# Side-chain replacements in a minibinder against a Pseudomonas immunity protein

The starting design is a helical minibinder of 78 residues, modelled against an immunity protein 30 domain-containing protein from Pseudomonas, possibly a single domain of it.

Target: MKFSYDLLFGLPDEKIALFCLLGAQRMEGIYDKFCKKYLDGVNANSDALRELFELLEGGGKSRLELIYNRVYSAIPDTEDYDDELADQAQCAIISTSYCISYLVEKNREMARFAVEKIFDAIDVLGEDVGMFIAAEVSWCEELINDLSAADLSDNAFVECLVVRNLGHSIPVV

Starting design: MSSSLQDIYERLRDALSGDRDDARRQWRVAKVPAGDQYGDDPQFQALAESVDRRFEQGSDSETVLEAFERSAGLQPSA

Modelled complex:
């Protein structure tokens, strides 16, 4: 089963942005586990995602660049760790960096790269990958359908979508 | 905000003014998103290999940056 980017790119730019942020959110637990195990301190990925959800309505370019620089600086070098969790965490935070790039540039290749990192994070699981890929594709299609009909100014709808999204989090190694 | 070759160069140049091992880690990290964008491009592959070789050889910062500039077709810094 393979994800169709044509479906995603049928959405207007602001809905593509939310879709990508929701994808990065599904990987938040991965980077959180990595930080708790190796980093002691501020979780740059979770901090960035919280700010980015607040900025969906229109963050200034200079603020997005500051968030990007913090996220970029927090990307782990996987050669420093002998642990698949580091590989998975790298996928998670790089996806967040691509979400920021999309918000700044509205370049659909950045959205594609953000989503590809989700599937890269699934590939790290090693076994039963096909089952997890199918589950992710199924949720992505449901999410696109919901976004297609959505009014993003409806705060209750967006909040409900975020809660449902957390039920589809990517498994952590 | 993309991982353009110019942006990667500037980050590497800035990092090389500080700790050398940290600059090498930043380079290894930068290659990941650059690989997403340029991975099929033989020029990028040659660039990455040339910069990696200079780090491995312990070359000075000027030599590392010149290798990047030549491979990427960038103008040398004034």
């Amino acid at each position: 089963m393979k994800f169709s980017y044509d479906l995603l790119f049928g959405l207007p730019d602001e809905k593509i942005a939310l879709f990508c942020l929701l994808g990065a959110q599904r990987m938040e637990g991965i980077y959180d586990k990595f930080c708790k195990k190796y980093l002691d301190g501020v979780n740059a990925n979770s901090d960035a995602l919280r700010e980015l959800f607040e900025l969906l309505e229109g963050g200034g370019k200079s603020r997005l660049e500051l968030i990007y620089n913090r996220v970029y600086s927090a990307i782990p070098d996987t050669e420093d760790y002998d642990d698949e969790l580091a590989d998975q965490a790298q996928c998670a935070i790089i996806s967040t960096s691509y979400c920021i790039s999309y918000l700044v540039e509205k370049n659909r290749e950045m959205a594609r790269f953000a989503v590809e990192k989700i599937f890269d994070a699934i590939d790290v699981l090693g076994e039963d990958v096909g089952m997890f890929i199918a589950a992710e594709v199924s949720w992505c299609e449901e999410l696109i359908n919901d976004l297609s009909a959505a009014d993003l100014s409806d705060n209750a709808f967006v909040e409900c979508l975020v809660v449902r999204n957390l039920g589809h989090s990517i498994p952590v190694v | 905000m993309s991982s353009s070759l110019q942006d990667i160069y500037e980050r590497l140049r800035d990092a090389l003014s500080g700790d050398r091992d940290d600059a090498r880690r930043q380079w290894r990290v930068a290659k990941v998103p650059a690989g997403d964008q340029y991975g099929d491009d033989p020029q990028f592959q040659a660039l990455a290999e040339s910069v990696d070789r200079r780090f491995e050889q312990g070359s000075d910062s000027e030599t590392v940056l010149e290798a990047f500039e030549r491979s990427a077709g960038l103008q040398p810094s004034a």

The binder lays its second helix across the target, with Arg28, Val29, Val32, Asp36 and Gln37 making contact. Its N-terminal loop and Arg11, in the first helix, also reach the surface. All structures and binding outcomes here are computer predictions, not measurements.

Each trial is compared with the parent sequence, meaning the best design so far. Replacements are always in the binder.

## Trial 1: Met1→Glu

Q: What does glutamate do at the N-terminus?

A: Predicted affinity falls sharply, and no reliable pose emerges. Met1 rests against the target's Glu65 and Tyr68, while its backbone hydrogen-bonds to Ser101 and Glu105. Glutamate probably gives up nonpolar packing and brings negative charge close to acidic target residues.

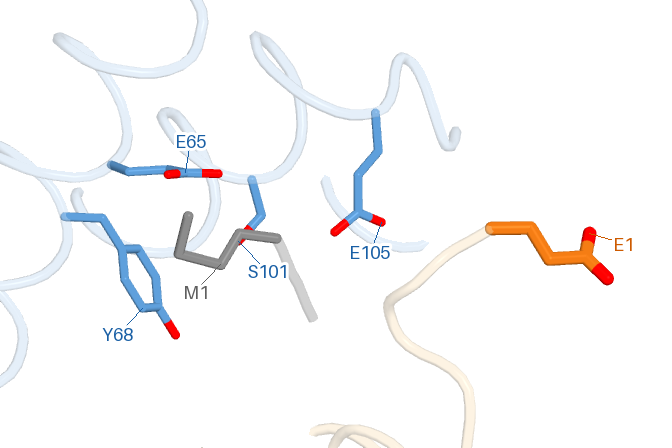
Met1→Glu laid onto the parent's pose near Glu65, Tyr68, Ser101 and Glu105, with the old side chain gray, the new one orange and target residues blue. These views use one predicted model apiece and draw its polar contacts as dashes; the text follows the consensus of the predictions, so the two can differ.

## Trial 2: Val29→Ile + Pro33→Ala

Q: How does this pair in the second helix fare?

A: It is predicted to weaken binding greatly, leaving the pose uncertain. Val29 sits against the target's Ile75 and Asp77, and Pro33 grazes Tyr72, Ile94 and Tyr98. Alanine may fill that hydrophobic patch too poorly, but the two replacements cannot be separated here.

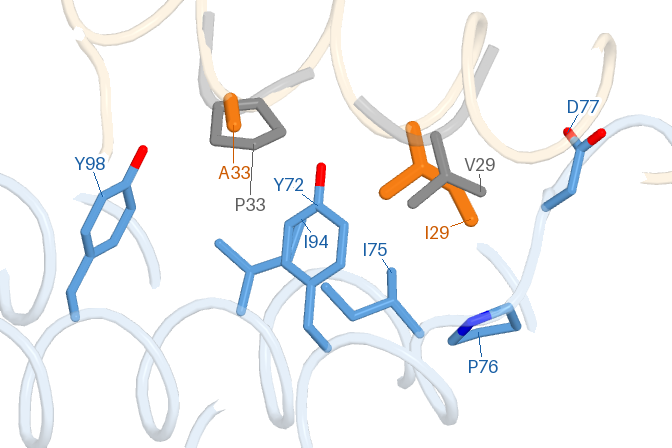
Val29→Ile + Pro33→Ala, with the target's Tyr72, Ile75, Asp77, Ile94 and Tyr98.

## Trial 3: Asp36→Glu

Q: What follows from lengthening this acid in the second helix?

A: The replacement is computed to be highly unfavorable, with no dependable pose. Asp36 packs against and hydrogen-bonds to the target's Tyr98, and forms a salt bridge with Lys117. Glutamate keeps the charge, so its extra methylene probably misplaces the carboxylate.

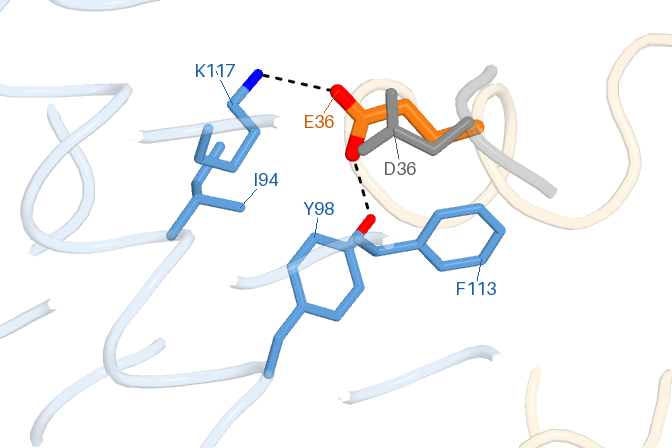
Asp36→Glu, with the target's Ile94, Tyr98, Phe113 and Lys117.

## Trial 4: Arg11→Lys + Val29→Leu + Gln37→Glu

Q: What do these replacements in the first and second helices do?

A: Predicted affinity is far lower, and no convincing complex forms. In the parent sequence, Arg11 lies on the target's Tyr72, Val29 on Ile75 and Asp77, and Gln37 on Phe113. Leucine branches differently from valine, and glutamate puts a charge beside an aromatic ring. Either could matter, but neither is tested alone.

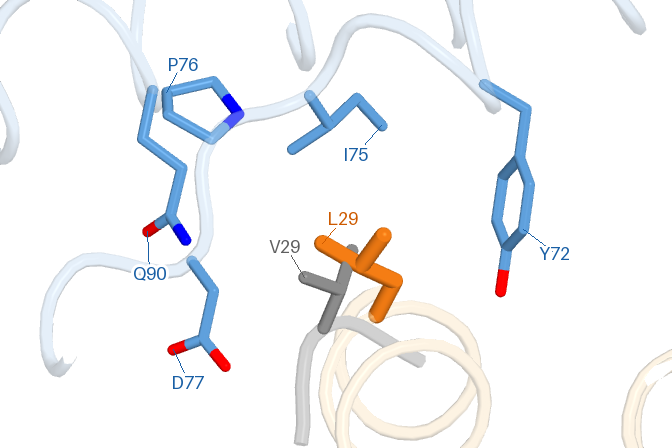
Val29→Leu, with the target's Tyr72, Ile75, Pro76, Asp77 and Gln90.

## Trial 5: Asp19→Gly + Arg54→Ala

Q: What happens when a loop and the third helix each give up a charge?

A: Predicted affinity is essentially unchanged, and the parent sequence stays. Neither position keeps steady contact with the target before or after, which probably explains the tolerance.

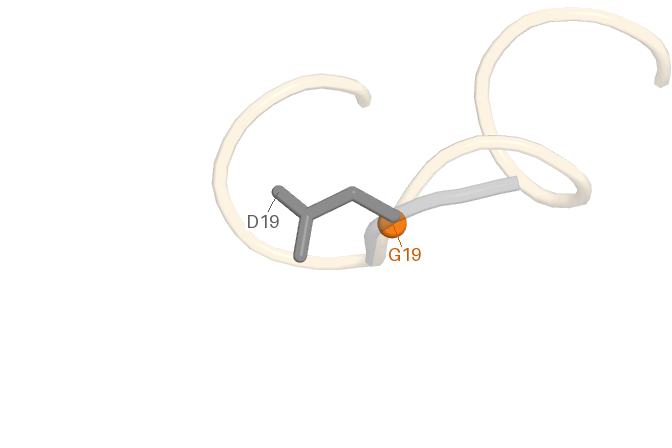
Asp19→Gly, with no target residue near enough to draw.

## Trial 6: Pro33→Ile

Q: How does isoleucine compare with proline in the second helix?

A: It is predicted to strengthen binding greatly, and it joins the parent sequence. Proline only brushes the target's Tyr72, Ile94 and Tyr98, whereas isoleucine packs against Tyr72. The binder's Arg25 gains contact with the target's Asp80, although Val32 loses Ile94. A branched hydrophobic side chain probably suits this patch, and restoring a backbone NH may steady the helix.

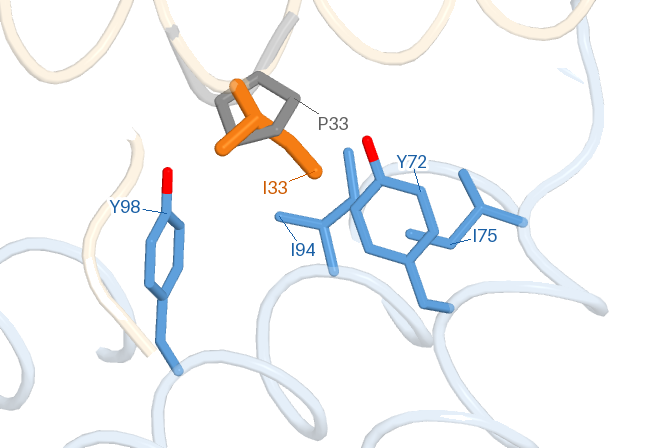
Pro33→Ile, with the target's Tyr72, Ile75, Ile94 and Tyr98.

## Trial 7: Asp36→Gly

Q: What is the effect of removing this side chain?

A: Predicted affinity drops steeply, and the binder has no trustworthy placement. Glycine cannot supply aspartate's hydrogen bond to the target's Tyr98 or its salt bridge with Lys117, and it may loosen the helix. Together with the glutamate result, this suggests that both charge and reach matter.

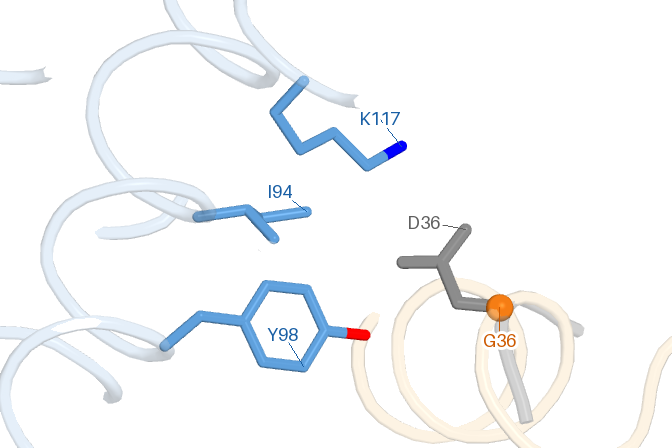
Asp36→Gly, with the target's Ile94, Tyr98 and Lys117.

## Trial 8: Val29→Arg + Ile33→Tyr

Q: How do larger side chains fare at these positions, one helical turn apart?

A: The pair is computed to be unfavorable. Arg29 keeps the target's Ile75 but trades Asp77 for Tyr72. Tyr33 spreads from Tyr72 to Ile75, Ile94 and Tyr98, and hydrogen-bonds to Ser97. The binder's Val32 shifts from Gln90 to Ile94, Arg11 leaves Tyr72, and Arg28 loses its salt bridge with Glu79. The combined bulk may displace useful contacts even as it makes new ones.

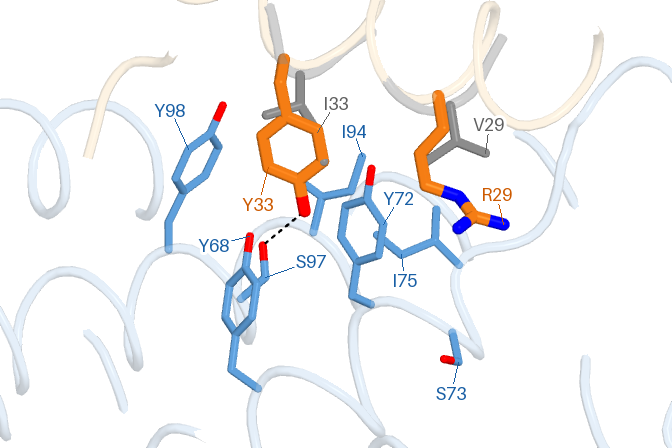
Val29→Arg + Ile33→Tyr, with the target's Tyr72, Ile75, Ile94, Ser97 and Tyr98.

## Trial 9: Ile33→Pro + Gln43→Asp + Gln45→Asp

Q: What happens when proline returns, alongside new acids in the third helix?

A: The set is predicted to weaken binding greatly. Position 33 exchanges its packing on the target's Tyr72 for a backbone hydrogen bond to Tyr98. The binder's Arg25 loses Asp80, though Val32 regains Ile94 and Gln37 packs on Phe113. Positions 43 and 45 make no lasting target contact before or after, so trial 6 makes proline the likeliest cause.

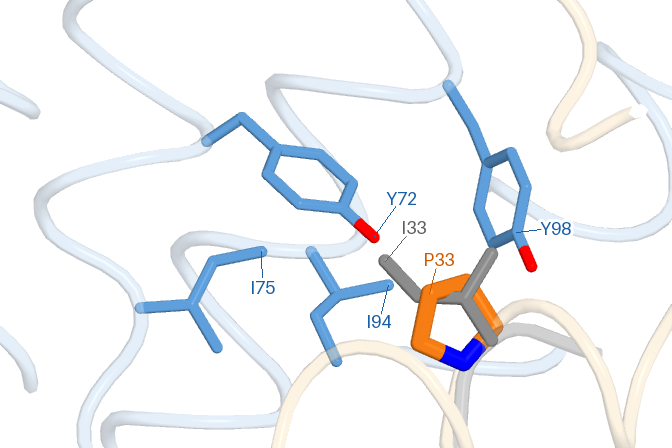
Ile33→Pro, with the target's Tyr72, Ile75, Ile94 and Tyr98.

## Trial 10: Arg28→Gln

Q: What does a neutral side chain do at this second-helix position?

A: Predicted affinity falls. Arginine forms salt bridges with the target's Asp77 and Glu79, while glutamine merely rests on Asp77. The binder's Arg25 trades its salt bridge with Asp80 for a hydrogen bond to Ile75's backbone, and Met1 loses its bond to Glu105. New packing by Val29 and Ile33 apparently cannot replace charge pairing at this acidic patch.

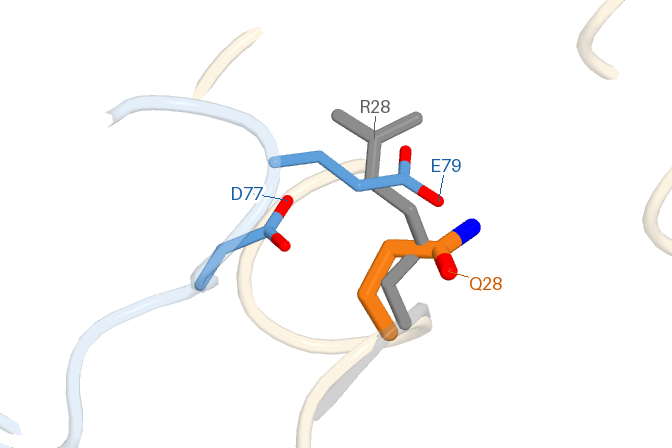
Arg28→Gln, with the target's Asp77 and Glu79.

## Trial 11: Ser3→Leu + Glu10→Asp + Phe44→Trp

Q: How does this set, spanning the N-terminal loop and the first and third helices, fare?

A: Predicted affinity rises, and all three replacements are carried forward. Leu3 lightly touches the target's Tyr68 and Tyr72, where serine has no steady contact. The binder's Ser2 gains a hydrogen bond to Glu105 as Met1 loses one. Positions 10 and 44 remain off the interface. The loop may sit better, but no single replacement can take the credit.

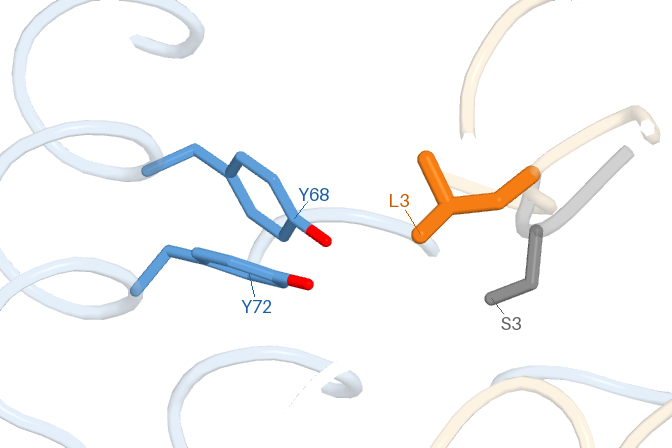
Ser3→Leu, with the target's Tyr68 and Tyr72.

## Trial 12: Gln57→Glu

Q: What does an added negative charge do in the third helix?

A: Predicted affinity stays about level, so the replacement is not kept. Neither side chain engages the target steadily, and the charge is probably too remote to matter.

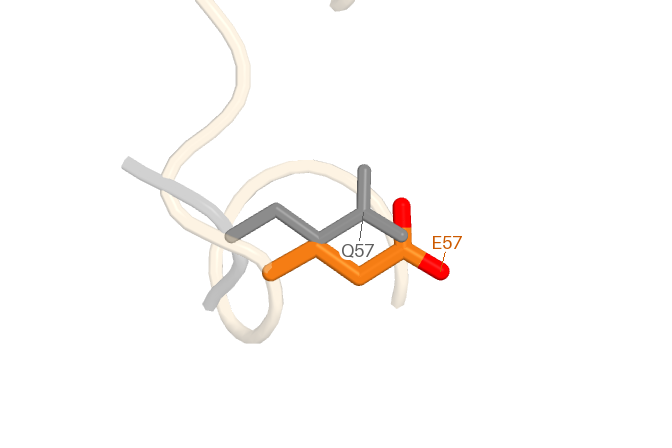
Gln57→Glu, with no target residue within drawing range.

## Trial 13: Val29→Ile

Q: What does isoleucine do here on its own?

A: It is computed to be roughly neutral, and valine stays. Isoleucine preserves the packing on the target's Ile75 and Asp77 and also reaches Tyr72, without evident benefit. This casts suspicion on Pro33→Ala in trial 2, although the parent sequence has since changed.

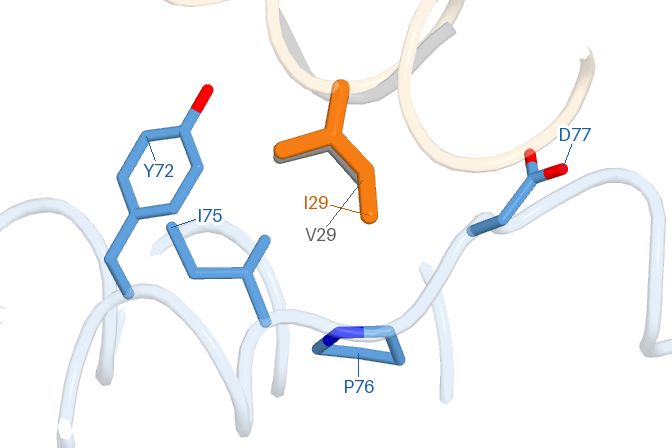
Val29→Ile, with the target's Tyr72, Ile75, Pro76 and Asp77.

## Trial 14: Arg11→Lys + Ala30→Leu

Q: How do these replacements in the first and second helices fare together?

A: The pair is predicted to strengthen binding, and both enter the parent sequence. Lys11 only grazes the target's Tyr72, on which arginine packs, and Leu30 touches that ring as lightly as alanine does. The binder's Ser2 gains a hydrogen bond to Asn107, while Met1 loses Glu65. These contacts do not clearly explain the gain or assign it to either replacement.

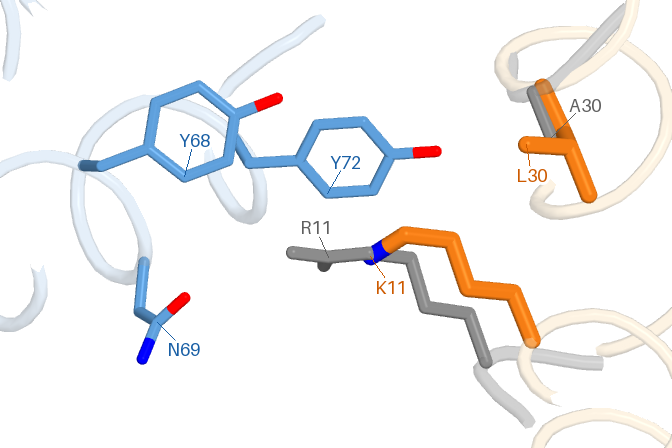
Arg11→Lys + Ala30→Leu, with the target's Tyr68, Asn69 and Tyr72.

## Trial 15: Ser2→Trp + Val32→His + Asp36→Arg

Q: What comes of these larger residues in the N-terminal loop and second helix?

A: Predicted affinity is much lower, with no credible pose. Ser2 hydrogen-bonds to the target's Glu105 and Asn107, Val32 packs against Gln90 and Ile94, and Asp36 pairs with Tyr98 and Lys117. Arginine would face Lys117 with a like charge, a plausible cause given the earlier results at position 36, but the other replacements may contribute.

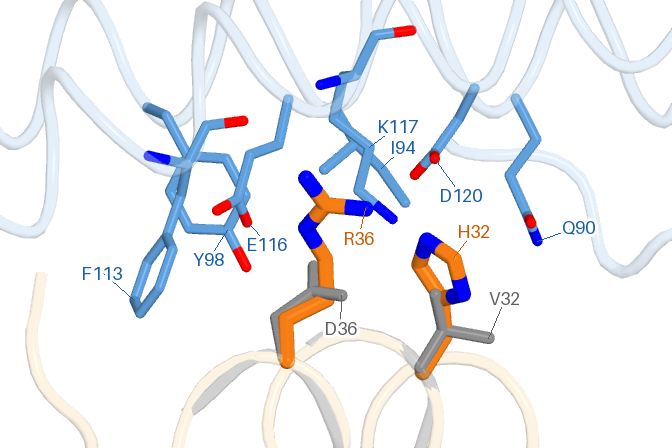
Val32→His + Asp36→Arg laid onto the parent's pose near the target's Gln90, Ile94, Tyr98 and Lys117.

## Trial 16: Arg28→Trp + Gln37→Met

Q: How do these less polar side chains fare in the second helix?

A: They are computed to be strongly unfavorable, and the pose is unresolved. Tryptophan cannot reproduce Arg28's salt bridges with the target's Asp77 and Glu79, whereas Gln37 only skims Phe113 in this parent. Trial 10 makes the lost charge the likelier cause, without excluding an effect of methionine.

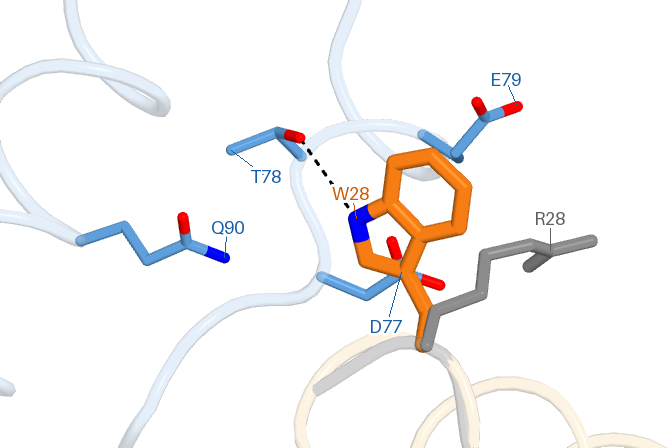
Arg28→Trp, with the target's Asp77, Thr78, Glu79 and Gln90.

## Trial 17: Leu30→Trp

Q: What does a large aromatic residue do at this second-helix position?

A: Predicted affinity falls sharply, so leucine stays. Tryptophan packs against and hydrogen-bonds to the target's Tyr72, which leucine just brushes. Those contacts do not explain the loss, though the ring may be too bulky for a site that accepts alanine and leucine.

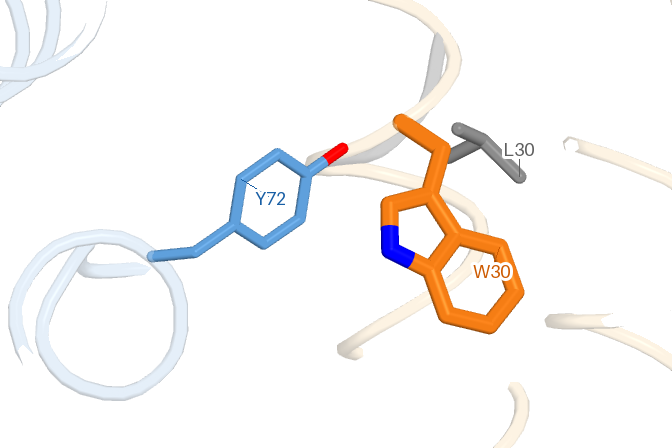
Leu30→Trp, with the target's Tyr72.

## The resulting design

The best design comes from trial 14 and carries Ser3→Leu + Glu10→Asp + Arg11→Lys + Ala30→Leu + Pro33→Ile + Phe44→Trp. Its predicted affinity is far higher than the starting design's, and its interface is modelled with confidence.

Final sequence: MSLSLQDIYDKLRDALSGDRDDARRQWRVLKVIAGDQYGDDPQWQALAESVDRRFEQGSDSETVLEAFERSAGLQPSA

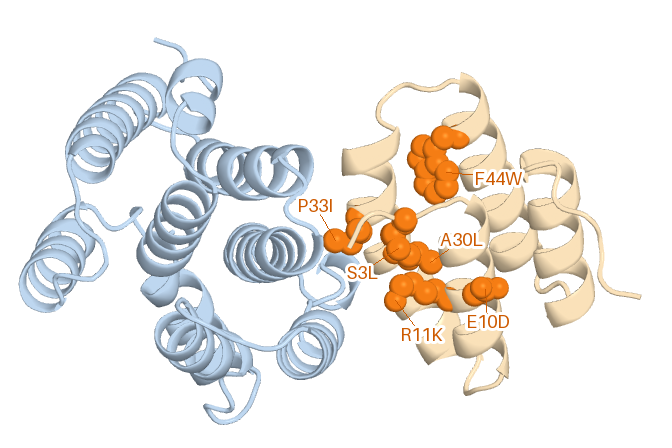
The whole final complex, with the target pale blue, the binder pale orange and side chains that differ from the start as orange spheres.

## What this target wants from a binder

The predictions favor a helix with hydrophobic residues between oppositely charged ends of its contact face. At one end, Arg28 pairs with the target's Asp77 and Glu79, while Arg25 rests on Asp77 and Asp80. At the other, the short acid Asp36 meets Tyr98 and Lys117.

Between them, the models prefer branched hydrophobic side chains: valine or isoleucine at 29 against the target's Ile75 and Asp77, Val32 against Gln90 and Ile94, and Ile33, which ends up against Ile94. Isoleucine at 33 is the only replacement that improves predicted affinity when tested alone.

In the N-terminal loop, the favored design has Met1 packing on the target's Tyr68, Ser101 and Val104, and the small, polar Ser2 hydrogen-bonding to Glu105 and Asn107.

The predictions argue against glutamate at 1, losing the positive charge at 28, tryptophan at 30, proline at 33, and lengthening or removing the acid at 36. They also disfavor arginine at 29 combined with tyrosine at 33, a reminder that added contacts need not raise predicted affinity.